User: How does this 66-residue minibinder sit on its target, UPF0235 protein CJD35_18490 from bacteria?

Target: MARPKVSCPPRADILALVDGAGRLPVRVTPNASADAITLATADGILHVRTTATPEGGKANEAVLKLLAAALGQPVSALELLRGSTGRNKIVRVI

Starting design: SPEERERRRLDRRYEEIYRGFLRIGDREFAGALQRYYALYRKSGSLRFMRRVLRRFARIVREAAAQ

In silico complex, binder last:
């Protein structure tokens, strides 16, 4: 069996969750067994799983890299607005 | 029932927005809207679908203005 690639929704599905001010709420699970992005069905919050640990900003960096790759944008186009120490985060998408 | 009326209203709104994306040739967002509508049909969450349709309406409106 080939190694699975990062599971994620199409770019447009993620962009549809960005509000009119360019803000994207996400729920983060650090220390996961694999990186993944999934659509949450409840409140329309994107779930991001990362293998990175929560300490030292590593999970934050990993989340921005994963979202950037899923959107086809450089990491510098994304900014963590809220939730630097929490699992509920808000990311600006330019 | 009021719920049935709201579901019909959301169905009509979905079709309007979807046709809007087809008119401007944006297959990427048309496909995204279809996937979200399928999720709504399975879950039945009116609140979620109202929010999604507002966002897609904004997207298509802004794209059509360019």
């Amino acid at each position: 069996m080939a190694r699975p690639k990062v599971s994620c929704p199409p770019r447009a599905d993620i962009l549809a969750l960005v509000d009119g001010a360019g803000r994207l709420p996400v729920r983060v699970t650090p220390n996961a067994s694999a990186d993944a992005i999934t659509l949450a069905t409840a409140d329309g919050i994107l779930h991001v799983r990362t293998t990175a640990t929560p300490e030292g900003g590593k999970a934050n960096e990993a989340v921005l890299k994963l979202l950037a790759a899923a959107l086809g944008q450089p990491v510098s186009a994304l900014e963590l607005l809220r939730g630097s120490t929490g699992r509920n985060k808000i990311v600006r998408v330019i | 029932s009021p719920e049935e009326r709201e579901r019909r209203r959301l169905d009509r709104r979905y079709e309007e927005i979807y046709r809007g994306f087809l008119r401007i040739g944006d297959r990427e967002f048309a496909g995204a809207l279809q996937r979200y509508y399928a999720l709504y049909r399975k879950s039945g969450s009116l609140r979620f679908m109202r929010r999604v349709l507002r966002r897609f309406a904004r997207i298509v409106r802004e794209a059509a203005a360019q």

Advisor: It uses its second and third helices. On helix 2, Glu28 and Arg35 form salt bridges with target Arg11 and Asp13, respectively, while Phe29, Ala32 and Tyr36 lie against the target helix spanning Ala12 to Leu17. On helix 3, Phe48 and Arg51 meet the region around target Asp43, and Arg55 and Phe56 reach the stretch from target Ala16 to Asp19.

All structures and outcomes here are computed, with no experimental confirmation. Each design is compared with its parent, the best design so far.

User: What do Glu28Asp and Arg55Leu do together?

Advisor: They are expected to reduce affinity greatly. Aspartate shortens the side chain that reaches target Arg11, and leucine's side chain cannot replace arginine's hydrogen bond to the backbone of target Leu17. No reliable pose emerges, and this design cannot separate their effects.

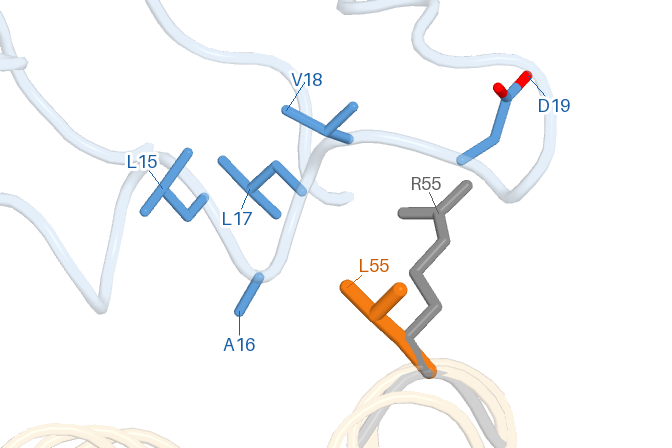
Arg55Leu overlaid on the parent's pose near target Leu15 to Asp19, with the old side chain gray, the new one orange and target residues blue. Here and below, any dashes link polar atoms that lie close in one sampled model; the description keeps to bonds found in a majority of the models.

User: What about Phe48Glu?

Advisor: This design is predicted to bind far worse. The ring rests against target Asp43 and Gly44, whereas the glutamate version has no dependable placement. Trading a broad nonpolar surface for a negative charge probably suits this patch poorly.

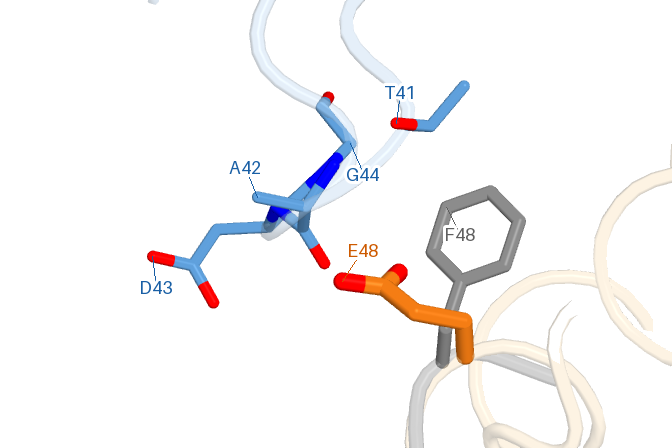
Phe48Glu overlaid on the parent's pose beside target Thr41 to Gly44.

User: And Tyr36Val?

Advisor: It is expected to reduce affinity. Tyrosine hydrogen-bonds to the backbone of target Asp13 and lies against target Asp13, Leu17 and Leu39. Valine keeps only the packing with Asp13, suggesting that reach and the hydroxyl matter. New contacts, from binder Leu39 to target Leu39 and binder Tyr40 to target Gly44, do not compensate.

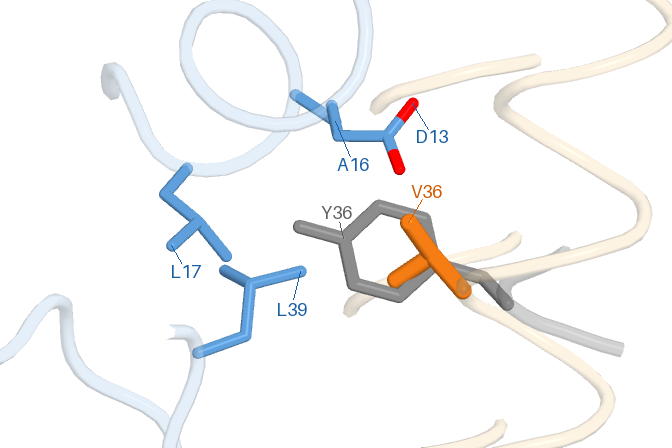
Tyr36Val with target Asp13, Ala16, Leu17 and Leu39.

User: How does Glu28Asp fare alone?

Advisor: Much worse binding is predicted. Glutamate pairs with target Arg11 and touches Ala12; with aspartate, the binder's position becomes uncertain. Since the charge is unchanged, shorter reach or aspartate's weaker preference for helices may be responsible.

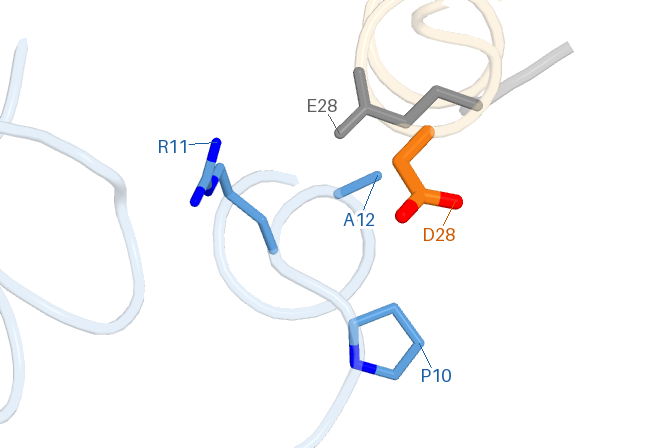
Glu28Asp with target Pro10, Arg11 and Ala12.

User: What happens with Arg35Asn?

Advisor: It is expected to reduce affinity sharply, and no clear pose results. Short, neutral asparagine cannot reproduce arginine's salt bridge with target Asp13, which plausibly contributes.

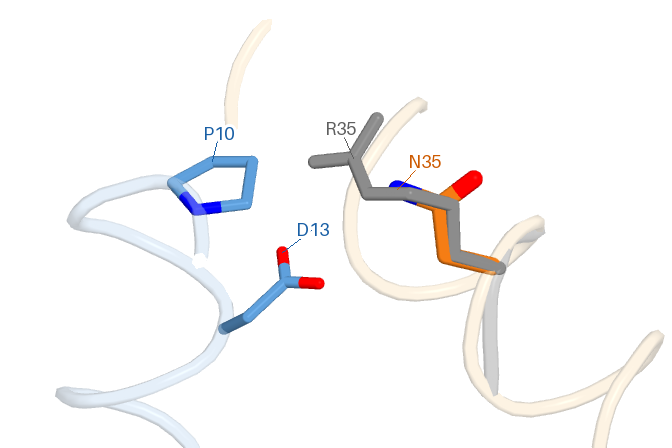
Arg35Asn overlaid on the parent's pose near target Pro10 and Asp13.

User: And Phe56Leu?

Advisor: This design is predicted to bind better and becomes the parent. Both side chains rest on target Ala16, so that contact alone does not explain the gain. The smaller leucine may fit more comfortably against alanine's methyl group.

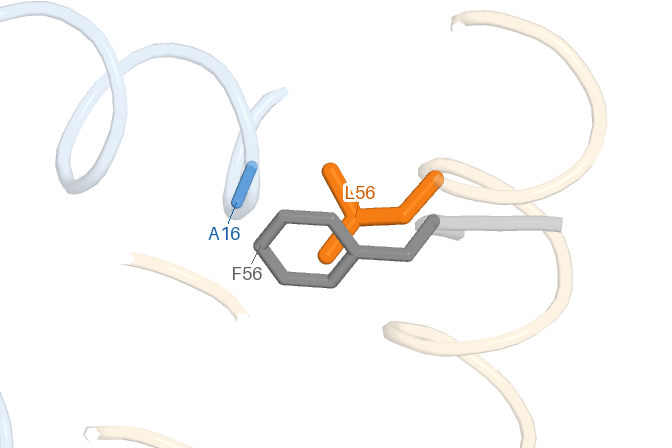
Phe56Leu with target Ala16.

User: What about Arg35Ala with Tyr36Ser?

Advisor: The pair is predicted to bind far worse, with no settled placement. Alanine removes the charge facing target Asp13, and serine lacks the ring that covers target Asp13, Ala16, Leu17 and Leu39 in this parent. Either loss could matter.

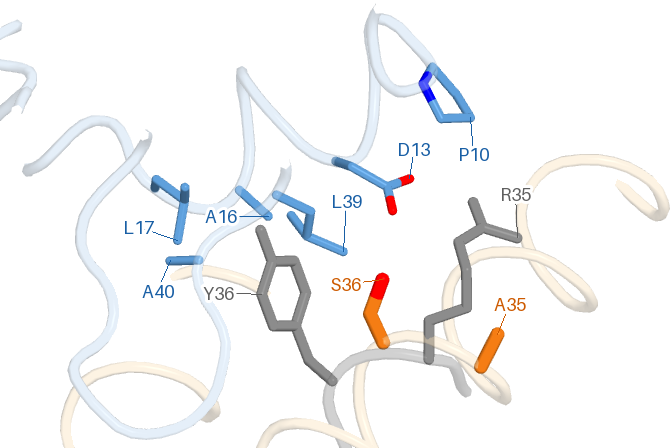
Arg35Ala and Tyr36Ser overlaid on the parent's pose near target Asp13, Ala16, Leu17 and Leu39.

User: And Leu39Pro with Arg55Gly?

Advisor: Together they are expected to reduce affinity greatly. In the parent, binder Leu39 touches target Thr41, while Arg55 lies along target Ala16, Val18 and Asp19 and hydrogen-bonds to the Val18 backbone. The new design cannot be placed reliably. Besides removing these side chains, proline and glycine may each destabilize a helix.

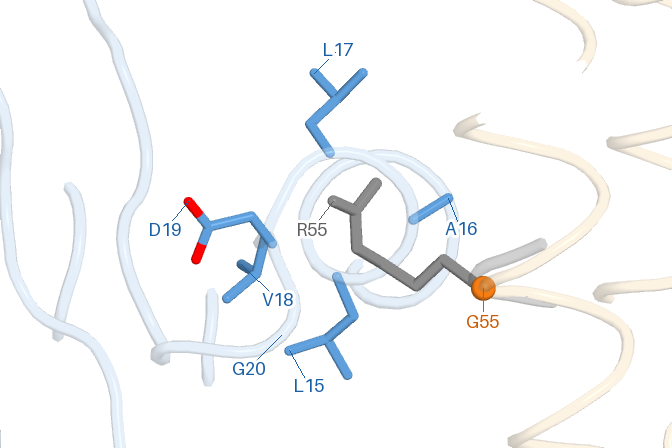
Arg55Gly overlaid on the parent's pose beside target Leu15 to Gly20.

User: What does Phe48Glu do in this parent?

Advisor: Again, far worse binding is predicted, without a trustworthy pose. Here the ring meets target Leu17 and Gly44, supporting the idea that this position needs a nonpolar surface.

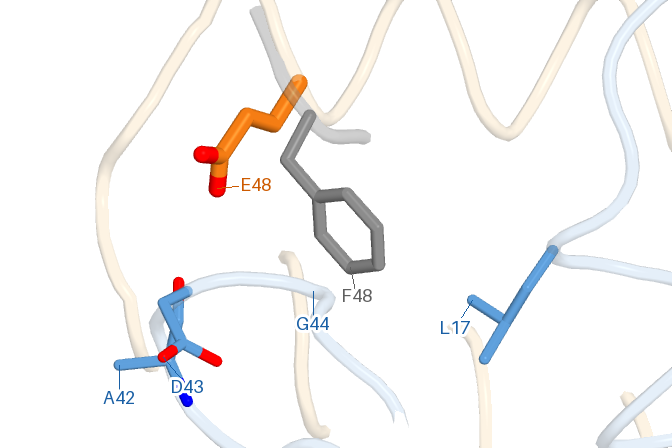
Phe48Glu overlaid on the parent's pose near target Leu17 and Ala42 to Gly44.

User: How about Ser45Ala?

Advisor: It is expected to reduce affinity markedly, leaving the binding arrangement unresolved. This loop serine only grazes target Ala42, so its contacts do not explain such a large effect.

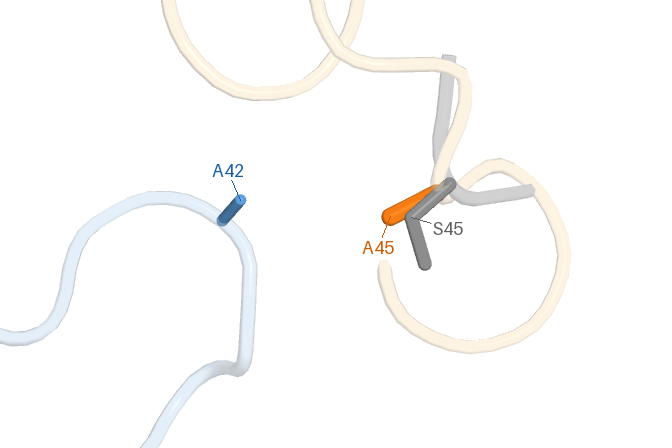
Ser45Ala overlaid on the parent's pose near target Ala42.

User: What comes of Phe29Ile with Leu39Asn?

Advisor: This design is predicted to bind much worse and finds no convincing pose. Branched isoleucine replaces the ring against target Ala12 and Leu15, and polar asparagine replaces the leucine against target Thr41. Packing could suffer at either site.

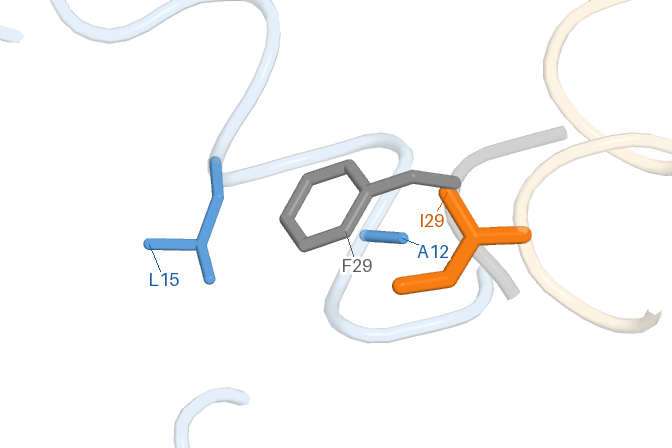
Phe29Ile overlaid on the parent's pose near target Ala12 and Leu15.

User: And Arg35Lys with Leu56Met?

Advisor: They are expected to reduce affinity greatly. Yet lysine keeps the salt bridge with target Asp13 and also rests against it, while methionine still touches target Ala16. These contacts neither explain the drop nor single out one substitution.

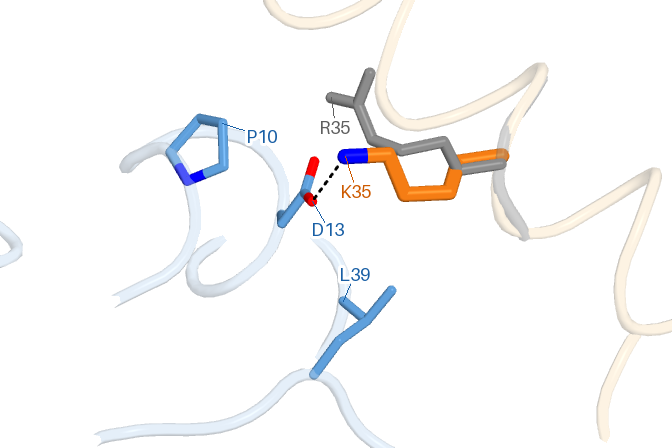
Arg35Lys with target Pro10, Asp13 and Leu39.

User: What about Phe29Leu with Tyr36Ser?

Advisor: Far worse binding is predicted, and the pose is uncertain. Helix 2 loses the ring against target Ala12 and Leu15, along with tyrosine's packing and hydrogen bond at target Asp13. That fits the other replacements of Tyr36, though the share due to Phe29Leu is unknown.

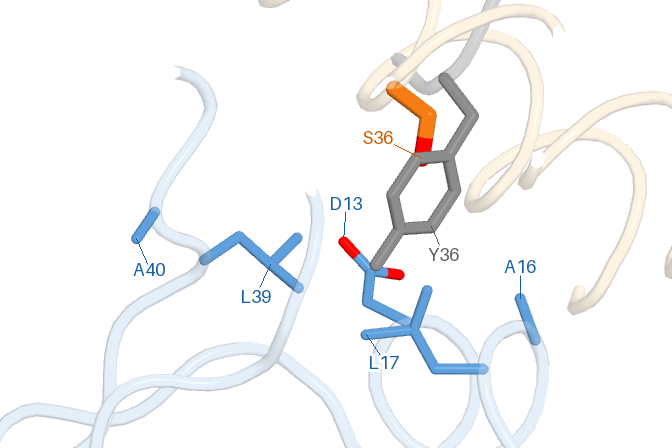
Tyr36Ser with target Asp13, Ala16, Leu17, Leu39 and Ala40.

User: And Tyr18Leu with Ser45Ala?

Advisor: The pair is expected to enhance affinity, and both are carried forward. Binder position 18, in helix 1, has no consistent target contact before or after, and position 45 merely shifts from brushing target Ala42 to brushing Thr41. Since Ser45Ala alone fares badly, Tyr18Leu appears to make the difference, independently or in combination, for reasons these contacts do not reveal.

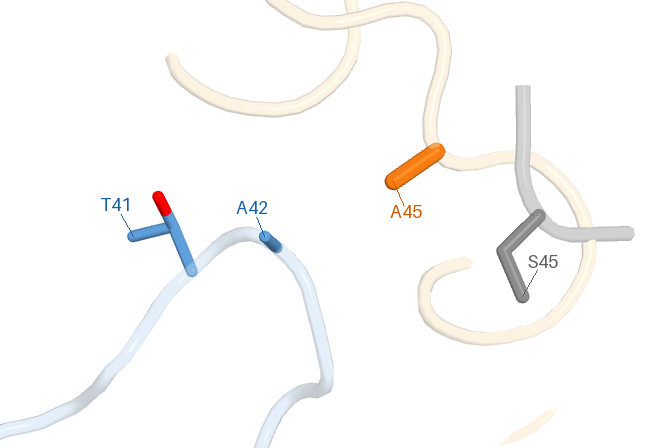
Ser45Ala with target Thr41 and Ala42.

User: What does Arg55Asn do?

Advisor: This design is predicted to bind better and becomes the parent. Arginine hydrogen-bonds to the backbone of target Leu17 and touches Leu17 and Asp19. Asparagine instead bonds to the backbones of target Ala16 and Val18 while resting on Ala16. Its compact amide, able to donate and accept hydrogen bonds, may match this backbone better. Elsewhere, binder Arg51 gains a hydrogen bond to the backbone of target Gly44, and Glu28 loses its salt bridge with target Arg11.

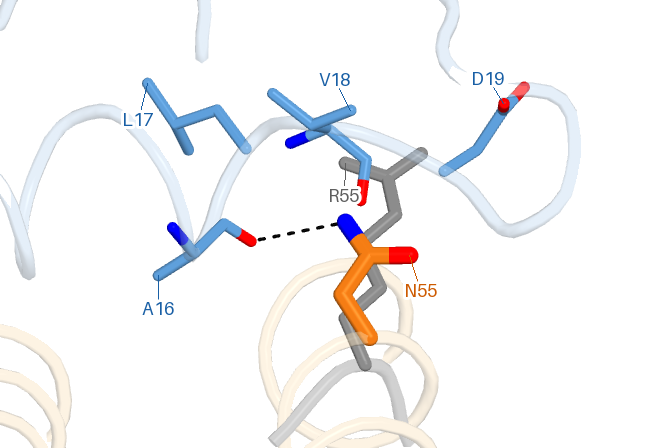
Arg55Asn with target Ala16 to Asp19.

User: How does Leu39Lys fare?

Advisor: It is expected to reduce affinity sharply. Leucine rests on target Thr41, whereas lysine makes no lasting target contact, suggesting that nonpolar packing matters here. The bridge from binder Glu28 to target Arg11 returns without offsetting the loss.

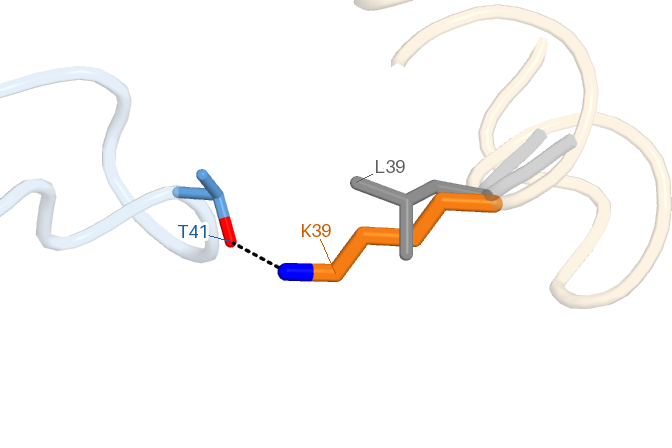
Leu39Lys near target Thr41, with the parent overlaid on the new pose.

User: Which design is best overall, and what does this target want?

Advisor: The best carries Tyr18Leu, Ser45Ala, Arg55Asn and Phe56Leu. It is predicted to bind far better than the start, with a confidently modelled interface.

Final design: SPEERERRRLDRRYEEILRGFLRIGDREFAGALQRYYALYRKSGALRFMRRVLRNLARIVREAAAQ

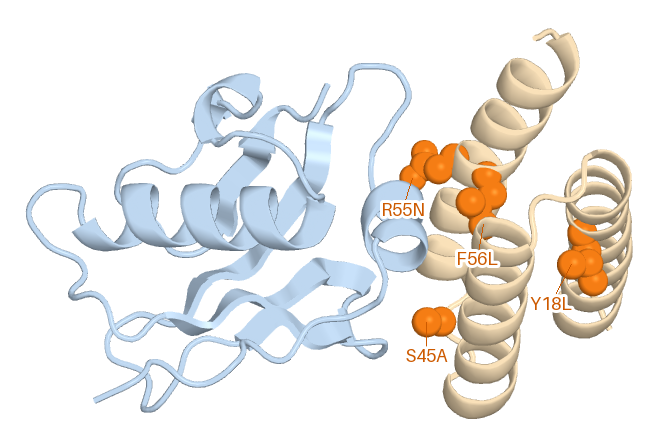
The final complex, with the target pale blue, the binder pale orange and side chains that differ from the start as orange spheres.

On binder helix 2, the predictions favor Phe29 and small Ala32 against target Ala12, positive Arg35 opposite target Asp13, Tyr36 for broad packing and a backbone hydrogen bond, and nonpolar Leu39 against target Thr41. On helix 3, they favor aromatic Phe48 against target Leu17 and Gly44, and leucine over phenylalanine at 56. Polar Arg51, Asn55 and Arg58 engage the target backbone, with Arg58 reaching target Val18 and Asp19.

They disfavor short side chains at binder positions 35 and 36, lysine at 39, glutamate at 48, and aspartate at 28, even though the salt bridge there appears dispensable. Proline and glycine in the helices look risky, though seen only together, and Ala45 is favored only alongside Leu18.